# Editing an antibody Fv against an actinomycete thioesterase

The target is a thioesterase from Actinomycetes, possibly one domain of a larger protein. The site in question combines strands, short loops and a helix, with charged side chains scattered among hydrophobic ones.

Target sequence: MRHIYHCPLRWSDMDAYGHVNNAIFLRYLEEARIDFFSLRGKESKQGSVVARHEIDYRRQLAHRPTPVTIELWVTEVKAASFTVSYEVKDADVIYVQASTVVVLFDFETQRPRRVTAEEREFLLKYRDDAAEEAVAA

Starting antibody Fv: VH: EVQLVQSGAEVKKPGASVKVSCKASGYTFTEPWMHWVRQAPGQGLEWIGGIGPKSGTTIYRRKFQGRVTMTADTSTSTVYMELSSLRSEDTAVYYCARQDYTSLDYWGQGTLVTVSS VL: DVQVTQSPSSLSASVGDRVTITCRSSQSLTDTAGMASLSWYLHKPGKAPQLLIYEGSNRASGVPDRFSGSGSGTDFTLTISSLQPEDFATYYCMQSGNQTFTFGQGTKVEIK

Co-folded model of the target and the binder:
Amino acid sequence: MRHIYHCPLRWSDMDAYGHVNNAIFLRYLEEARIDFFSLRGKESKQGSVVARHEIDYRRQLAHRPTPVTIELWVTEVKAASFTVSYEVKDADVIYVQASTVVVLFDFETQRPRRVTAEEREFLLKYRDDAAEEAVAA
Amino acid sequence: EVQLVQSGAEVKKPGASVKVSCKASGYTFTEPWMHWVRQAPGQGLEWIGGIGPKSGTTIYRRKFQGRVTMTADTSTSTVYMELSSLRSEDTAVYYCARQDYTSLDYWGQGTLVTVSS
Amino acid sequence: DVQVTQSPSSLSASVGDRVTITCRSSQSLTDTAGMASLSWYLHKPGKAPQLLIYEGSNRASGVPDRFSGSGSGTDFTLTISSLQPEDFATYYCMQSGNQTFTFGQGTKVEIK
């Protein structure tokens, strides 16, 4: 299933033409990830780092008082990493499509760590289906 | 010591269903996923699907989608696989296997299911 | 769809021979952290499969030193350094990315 975050648009996020600055979208994606990870509950001190972002800017997003929708879902769960995908959108328009690779990380040893069984089960709940069917075939 | 003990051999007719059980002991049943793998005569190993016993979440190979159902009973530490609309090509030995991270570290003894008219 | 192909499909060998089996994946099985989602299994008729190698190169508990795994990305190798009588069996690689599993078609190792 997809997680939904309603992201506020702050006037200070805008460029000279009244559109969200390209770099600010990274902050919006981060807000969506923080909201998503708050759903885990229990173990709050798990380490991770962002290894890569890919962002496609489809349309300019103008300032307005109402939030934009960010849908977030998990596209890959690997041994020590996972990928989240996003759409920043309104009902009839997509502003940004993006993905983020997150590496599970142990800050005490300064090394990547394996995805735990609990983490894996949480992430698998938020897979958006089509990849599952394709691999299963 | 980890043990996976499966139910006994079954003989079924085409069109019937079969339900195979896998009872786990020696570990925390709810943590690892459990998988089902089969081998038909003269064929290789074929993954059918898996279940997370805590959540009941299932992932099935597309080939089996709509014909297979996996369930878990945490009170008895038992996983079940039910395969419906049986055909002769479903004749195989069916294994349960426990997942440890990304591999299958412990396997059941296997259950022969024979589908014949 | 992640496809996994083993080579060869079968081989004949003598006790003491070095045996090499390869496994190729249609997609990289090594993640951004450098960990591989590939494992190797031994299977004899009438017995359950046995895990030999996990994460591409790590021997499972109780597996003899003559078994080794290597490789990364799309190409992986199982090596038996000196074949023993008990090693005549069918060997499978398995990819396990994204909680979906795919076995190779198997490699039958027969006595010459």
């Amino acid at each position: 299933m997809r997680h939904i975050y309603h992201c506020p648009l702050r006037w200070s996020d805008m460029d000279a033409y009244g559109h969200v600055n390209n770099a600010i979208f990274l902050r919006y994606l981060e807000e969506a990830r923080i909201d998503f990870f708050s759903l885990r509950g229990k173990e709050s001190k798990q380490g991770s780092v962002v290894a890569r972002h890919e962002i496609d800017y489809r349309r300019q997003l103008a300032h307005r008082p109402t939030p934009v929708t960010i849908e977030l879902w998990v596209t890959e769960v690997k041994a020590a990493s996972f990928t989240v995908s996003y759409e920043v959108k309104d009902a009839d328009v997509i502003y940004v499509q993006a993905s983020t690779v997150v590496v599970l990380f142990d800050f005490e040893t300064q090394r990547p760590r394996r995805v735990t069984a609990e983490e894996r089960e949480f992430l698998l709940k938020y897979r958006d289906d089509a990849a599952e069917e394709a691999v299963a075939a | 010591e980890v043990q996976l003990v499966q139910s006994g051999a079954e003989v079924k007719k085409p069109g019937a269903s079969v339900k195979v059980s896998c009872k786990a002991s020696g570990y925390t049943f709810t943590e690892p996923w459990m998988h089902w793998v089969r081998q038909a005569p003269g064929q290789g190993l074929e993954w059918i699907g898996g279940i997370g016993p805590k959540s009941g979440t299932t992932i099935y190979r597309r080939k089996f989608q709509g014909r297979v159902t996996m369930t878990a009973d945490t009170s008895t530490s038992t996983v079940y696989m039910e395969l419906s609309s049986l055909r002769s090509e479903d004749t195989a030995v069916y294994y349960c296997a426990r997942q440890d991270y990304t591999s299958l570290d412990y396997w059941g003894q296997g259950t022969l299911v024979t589908v014949s008219s | 769809d992640v496809q996994v192909t083993q080579s060869p499909s079968s081989l004949s060998a003598s006790v003491g021979d070095r045996v090499t089996i390869t496994c190729r994946s249609s997609q990289s099985l090594t993640d951004t952290a450098g960990m591989a989602s590939l494992s190797w299994y031994l299977h004899k008729p009438g017995k359950a499969p046995q895990l030999l190698i996990y994460e591409g190169s790590n021997r499972a508990s109780g597996v003899p030193d003559r078994f080794s795994g290597s490789g990364s990305g799309t190409d992986f190798t199982l090596t038996i350094s000196s074949l023993q009588p008990e090693d005549f069996a069918t060997y499978y690689c398995m990819q396990s990315g994204n909680q979906t599993f795919t076995f190779g078609q198997g490699t039958k190792v027969e006595i010459k």

Every structure and binding outcome here is a computational prediction, and none comes from an assay. Binder residues carry H: for the heavy chain or L: for the light chain, while target residues have no prefix. Numbering runs sequentially along each chain.

## Valine in place of L:Ala33, lysine in place of L:Glu55

L:Ala33 rests against Ala80 and Pro112, and L:Glu55 forms a salt bridge with Arg114. What's the verdict on changing them to valine and lysine?

Prediction: Unfavourable, with much weaker binding.

No reliable pose emerges. Lysine would face a like charge, and valine may crowd its neighbours, but the two effects cannot be separated.

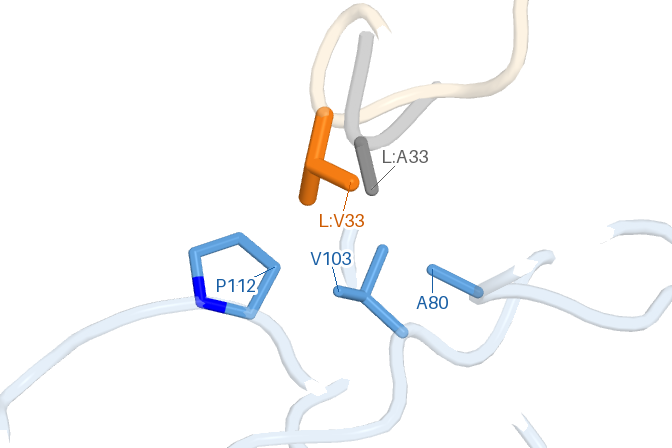
Valine (orange) in place of L:Ala33 (gray), overlaid on the earlier pose beside the target's Ala80, Val103 and Pro112 (blue). Here and below, any dashes link polar atoms that lie close in one sampled model; a bond that most other predictions lack is treated as absent in the text.

## Aspartate in place of L:Gly97

L:Gly97, in CDR-L3, only grazes Val77. Does aspartate here do anything to binding at all?

Prediction: Yes, it strengthens it.

The aspartate lies against Lys78 and forms a salt bridge, a charge pairing that probably explains the gain. This variant becomes the working design.

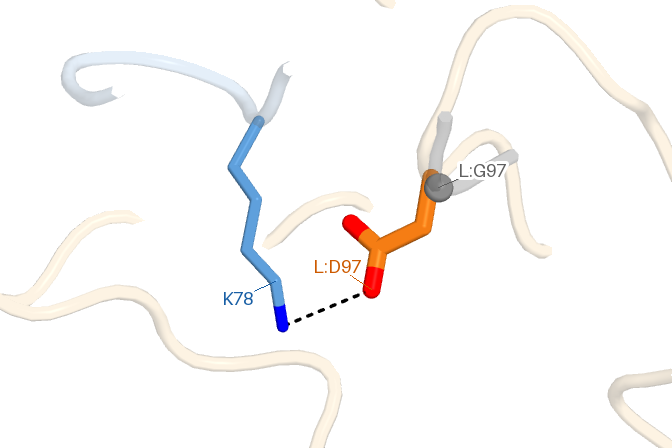
Aspartate in place of L:Gly97, with Lys78.

## Arginine in place of L:Asp31

L:Asp31, in CDR-L1, touches Lys78 and hydrogen-bonds to the backbone of Ala79, Ala80 and Ser81. Does arginine compromise recognition of the target?

Prediction: Yes, recognition is badly compromised.

The variant has no dependable pose. A short carboxylate suits backbone NH groups, whereas arginine probably forfeits those bonds and brings positive charge near Lys78.

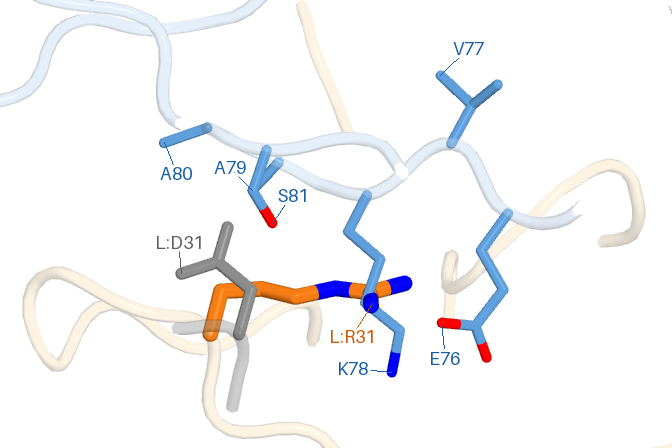
Arginine in place of L:Asp31, overlaid on the earlier pose beside Glu76 through Ser81.

## Tyrosine in place of L:Asn98

L:Asn98, in CDR-L3, hydrogen-bonds to the backbone of Val77 through both its own backbone and its side chain. Does tyrosine hurt binding?

Prediction: Yes, it hurts severely.

The complex cannot be modelled with confidence. The bulky ring is probably unable to reproduce asparagine's short-range hydrogen bond.

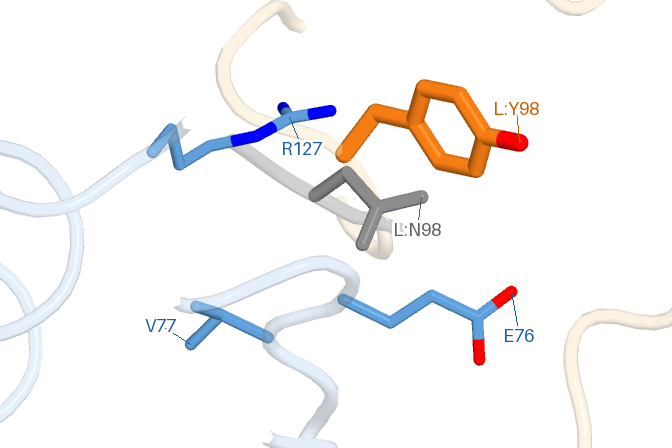
Tyrosine in place of L:Asn98, with Glu76, Val77 and Arg127.

## Leucine in place of H:Thr57, tryptophan in place of L:Ser37

H:Thr57 has no consistent target contact, and L:Ser37 just brushes Ala79. How do leucine and tryptophan at these positions affect recognition?

Prediction: Recognition suffers greatly.

There is no trustworthy pose to inspect. Tryptophan may be too large for the space beside Ala79, though this variant cannot assign blame to either edit.

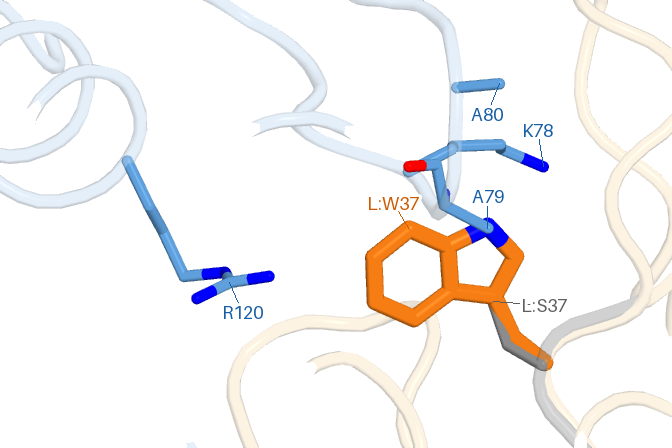
Tryptophan in place of L:Ser37, overlaid on the earlier pose beside Lys78, Ala79, Ala80 and Arg120.

## Lysine in place of L:Asn98

The working design still has L:Asn98 bonded to the Val77 backbone. What's the verdict on lysine?

Prediction: Unfavourable, with weaker binding.

Lysine keeps the backbone pairing and adds a salt bridge with Glu76, but loses the side-chain bond to Val77. The pose shifts, bringing the heavy chain against Ala134 and Ala137 while L:Asp31 stops resting on Ser81. The new charge pair apparently fails to make up for asparagine's fit.

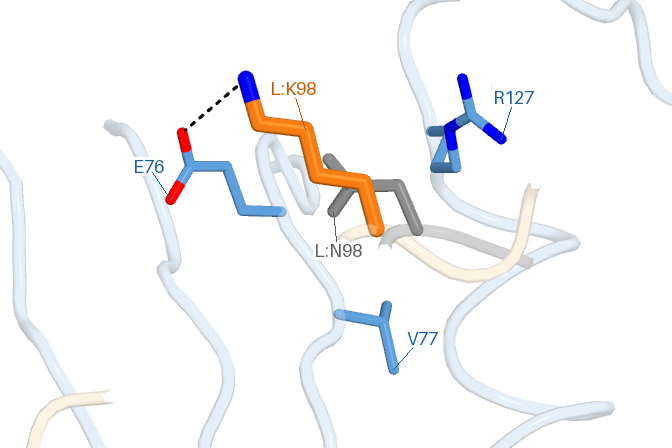
Lysine in place of L:Asn98, with Glu76, Val77 and Arg127.

## Phenylalanine in place of H:Tyr101

H:Tyr101, in CDR-H3, leans on Arg114. Does phenylalanine, which lacks only the hydroxyl, change binding at all?

Prediction: Yes, it strengthens it.

The ring keeps Arg114 and also meets Ala79, while L:Asn98 gains contact with Arg127. A less polar ring may settle more easily beside alanine's methyl group. The edit joins the working design.

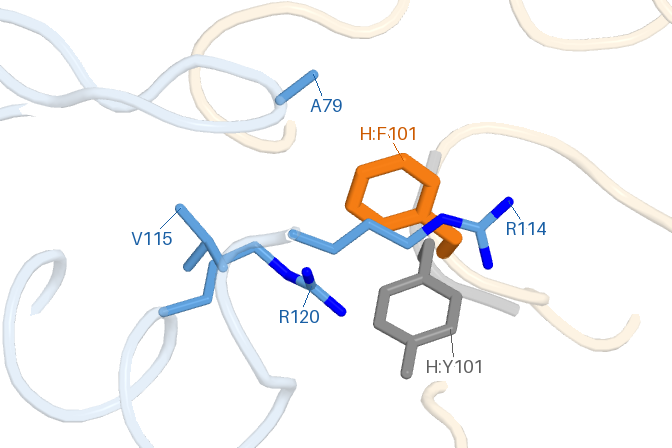
Phenylalanine in place of H:Tyr101, with Ala79, Arg114, Val115 and Arg120.

## Phenylalanine in place of H:Gly52

H:Gly52, in CDR-H2, hardly reaches Glu121 on the target's helix. Does phenylalanine compromise recognition?

Prediction: No, recognition improves.

The ring lies across Ala117, Glu118 and Glu121, probably covering surface that glycine leaves open. H:Trp33 trades its hydrogen bond with Glu121 for one to the Ala117 backbone, and H:Lys54 gains a salt bridge with Glu118. The edit is carried forward.

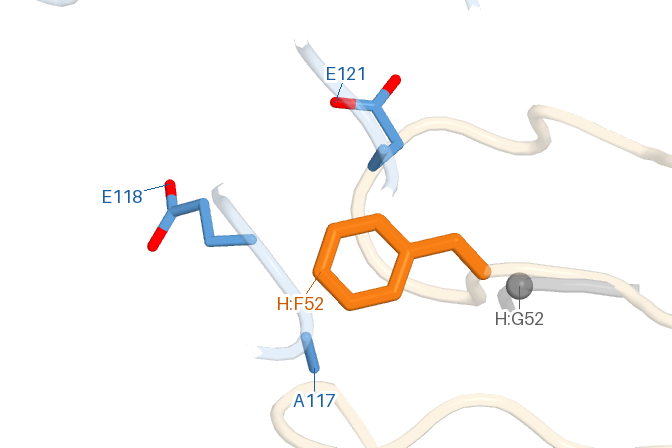
Phenylalanine in place of H:Gly52, with Ala117, Glu118 and Glu121.

## Tyrosine in place of H:Phe101, phenylalanine in place of L:Gln99

H:Phe101 now rests on Arg114, and L:Gln99 touches Leu124. Does restoring tyrosine at the first and putting phenylalanine at the second hurt binding?

Prediction: No, it helps.

L:Phe99 nestles among Val77, Arg120, Leu123, Leu124 and Arg127, and H:Tyr101 contacts Arg114 and Val115. The heavy chain picks up Ala134 and Ala137 in the target's tail, while L:Asn98 loses Arg127. Burying a ring among hydrophobic groups is a plausible reason for the gain, but neither edit is isolated here. Both enter the working design.

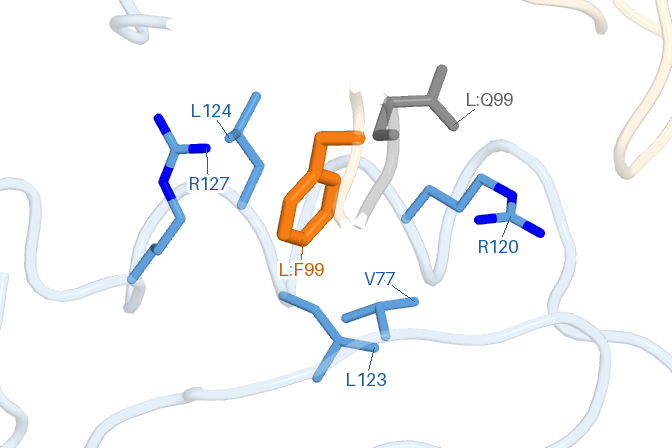
Phenylalanine in place of L:Gln99, with Val77, Arg120, Leu123, Leu124 and Arg127.

## Valine in place of H:Ile59

H:Ile59, in CDR-H2, spans Leu124 on the helix and Ala134 and Ala136 in the tail. What does valine do to recognition?

Prediction: Recognition suffers.

Valine keeps both alanines but loses Leu124, and several contacts elsewhere rearrange. Isoleucine's extra carbon seems to supply the reach needed to bridge helix and tail.

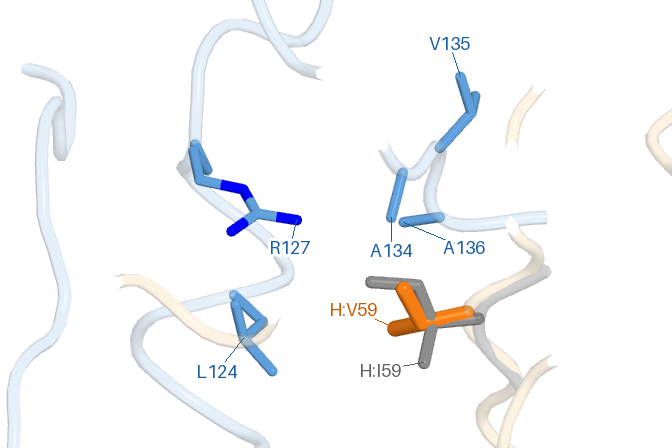
Valine in place of H:Ile59, with Leu124, Arg127, Ala134, Val135 and Ala136.

## Serine in place of H:Thr102

H:Thr102, in CDR-H3, sits against Ala79. What's the verdict on serine?

Prediction: Neutral. Binding is essentially unchanged.

Serine only skims Ala79, which suggests that threonine's methyl group contributes little. The working design keeps threonine.

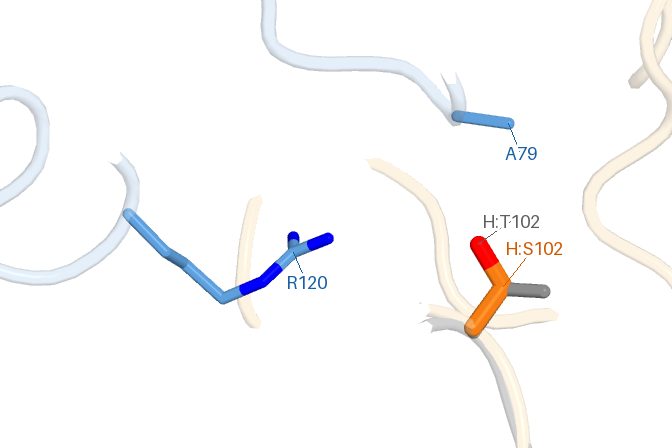
Serine in place of H:Thr102, with Ala79 and Arg120.

## Aspartate in place of L:Ser28

L:Ser28, in CDR-L1, hydrogen-bonds to Lys78 through its own backbone. Does aspartate do anything to binding?

Prediction: Not really, it's about neutral.

The backbone bond persists and no salt bridge appears, so the side chain probably matters little. Serine stays.

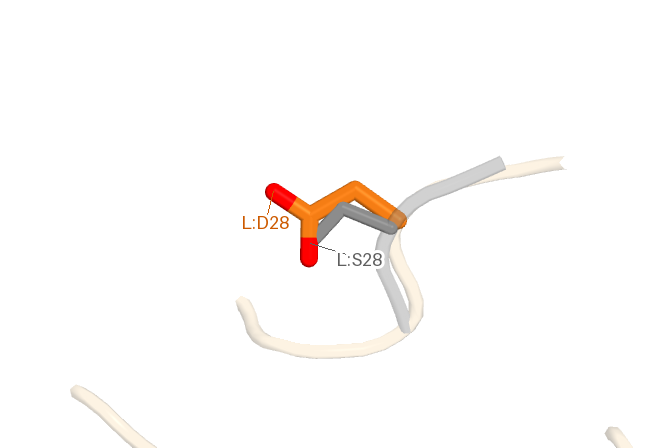
Aspartate in place of L:Ser28, with no target residue near enough to draw.

## Tyrosine in place of L:Ser37

In the current working design, L:Ser37 hydrogen-bonds to the Ala79 backbone. Does tyrosine compromise recognition?

Prediction: Yes, severely.

No convincing pose is found. Together with the earlier tryptophan variant, this suggests a space that fits a small hydroxyl side chain but not an aromatic ring.

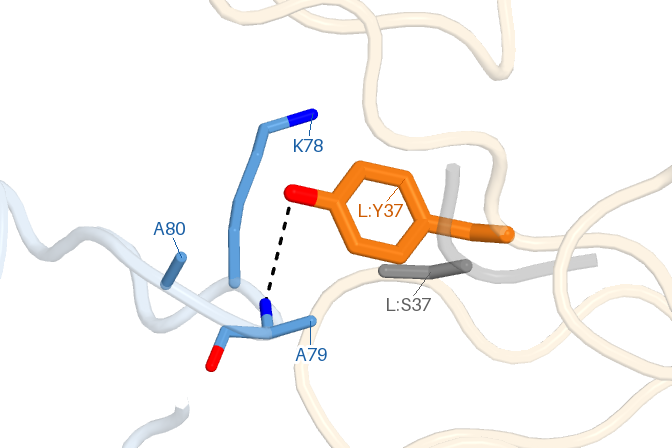
Tyrosine in place of L:Ser37, overlaid on the earlier pose beside Lys78, Ala79 and Ala80.

## Leucine in place of L:Asn98

L:Asn98 touches Glu76 and retains both hydrogen bonds to Val77. Does leucine, similar in size but nonpolar, hurt binding?

Prediction: Yes, it hurts a great deal.

Leucine contacts Val77, Lys78, Ala79, Val115 and Arg120, but both hydrogen bonds disappear. Although H:Tyr101 gains bonds to Ala79 and Arg120, packing is lost between L:Met35 and Pro112, L:Glu55 and Arg114, and L:Asp97 and Lys78. As with tyrosine and lysine, the likely cost is losing the amide that aligns this loop with Val77.

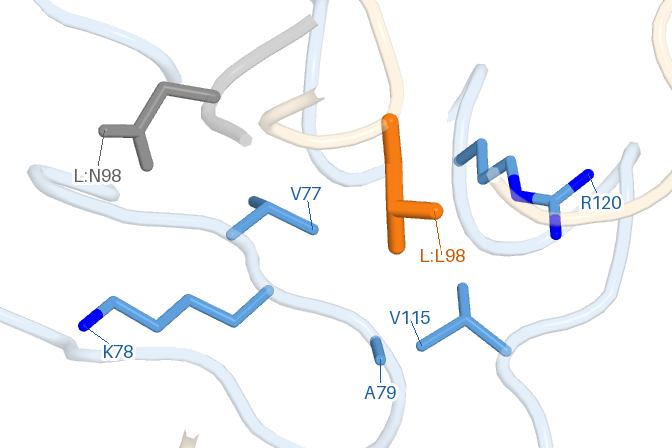
Leucine in place of L:Asn98, with the earlier binder overlaid on the new pose beside Val77, Lys78, Ala79, Val115 and Arg120.

## The resulting design

The best design overall has aspartate in place of L:Gly97 and phenylalanine in place of both H:Gly52 and L:Gln99, with H:Tyr101 back as it began. It is predicted to bind far better than the start, and its interface is modelled with confidence.

Final sequence: VH: EVQLVQSGAEVKKPGASVKVSCKASGYTFTEPWMHWVRQAPGQGLEWIGGIFPKSGTTIYRRKFQGRVTMTADTSTSTVYMELSSLRSEDTAVYYCARQDYTSLDYWGQGTLVTVSS VL: DVQVTQSPSSLSASVGDRVTITCRSSQSLTDTAGMASLSWYLHKPGKAPQLLIYEGSNRASGVPDRFSGSGSGTDFTLTISSLQPEDFATYYCMQSDNFTFTFGQGTKVEIK

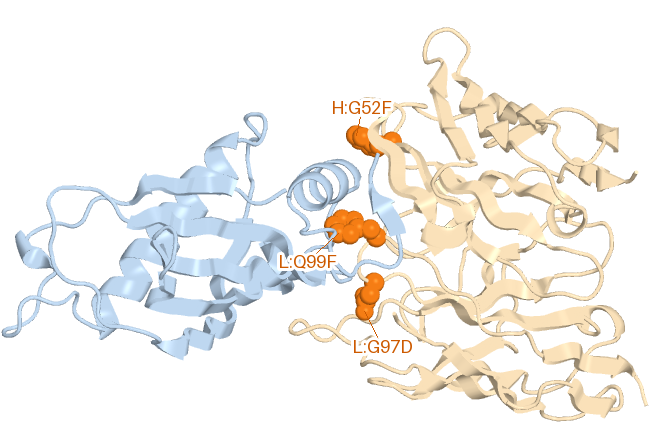
The whole final complex, with the target pale blue, the binder pale orange and side chains that differ from the start as orange spheres.

## What this target wants from a binder

Along Val77 to Ala80, the predictions favour short polar side chains that bond to the target's backbone: L:Asp31, L:Ser37 and L:Asn98. The best model also pairs acids with nearby bases, L:Asp97 with Lys78 and L:Glu55 with Arg114.

On the helix, they favour hydrophobic bulk. H:Phe52 covers the end near Ala117 beside H:Trp33, and H:Ile59 links Leu124 to the tail. L:Phe99 sits between Val77 and the helix, though its support comes from a paired edit. H:Thr102 and L:Ser28 each tolerate the small change tried.

The predictions argue against a ring at L:Ser37, arginine at L:Asp31, shortening H:Ile59, and trading the amide of L:Asn98 for extra packing or a salt bridge.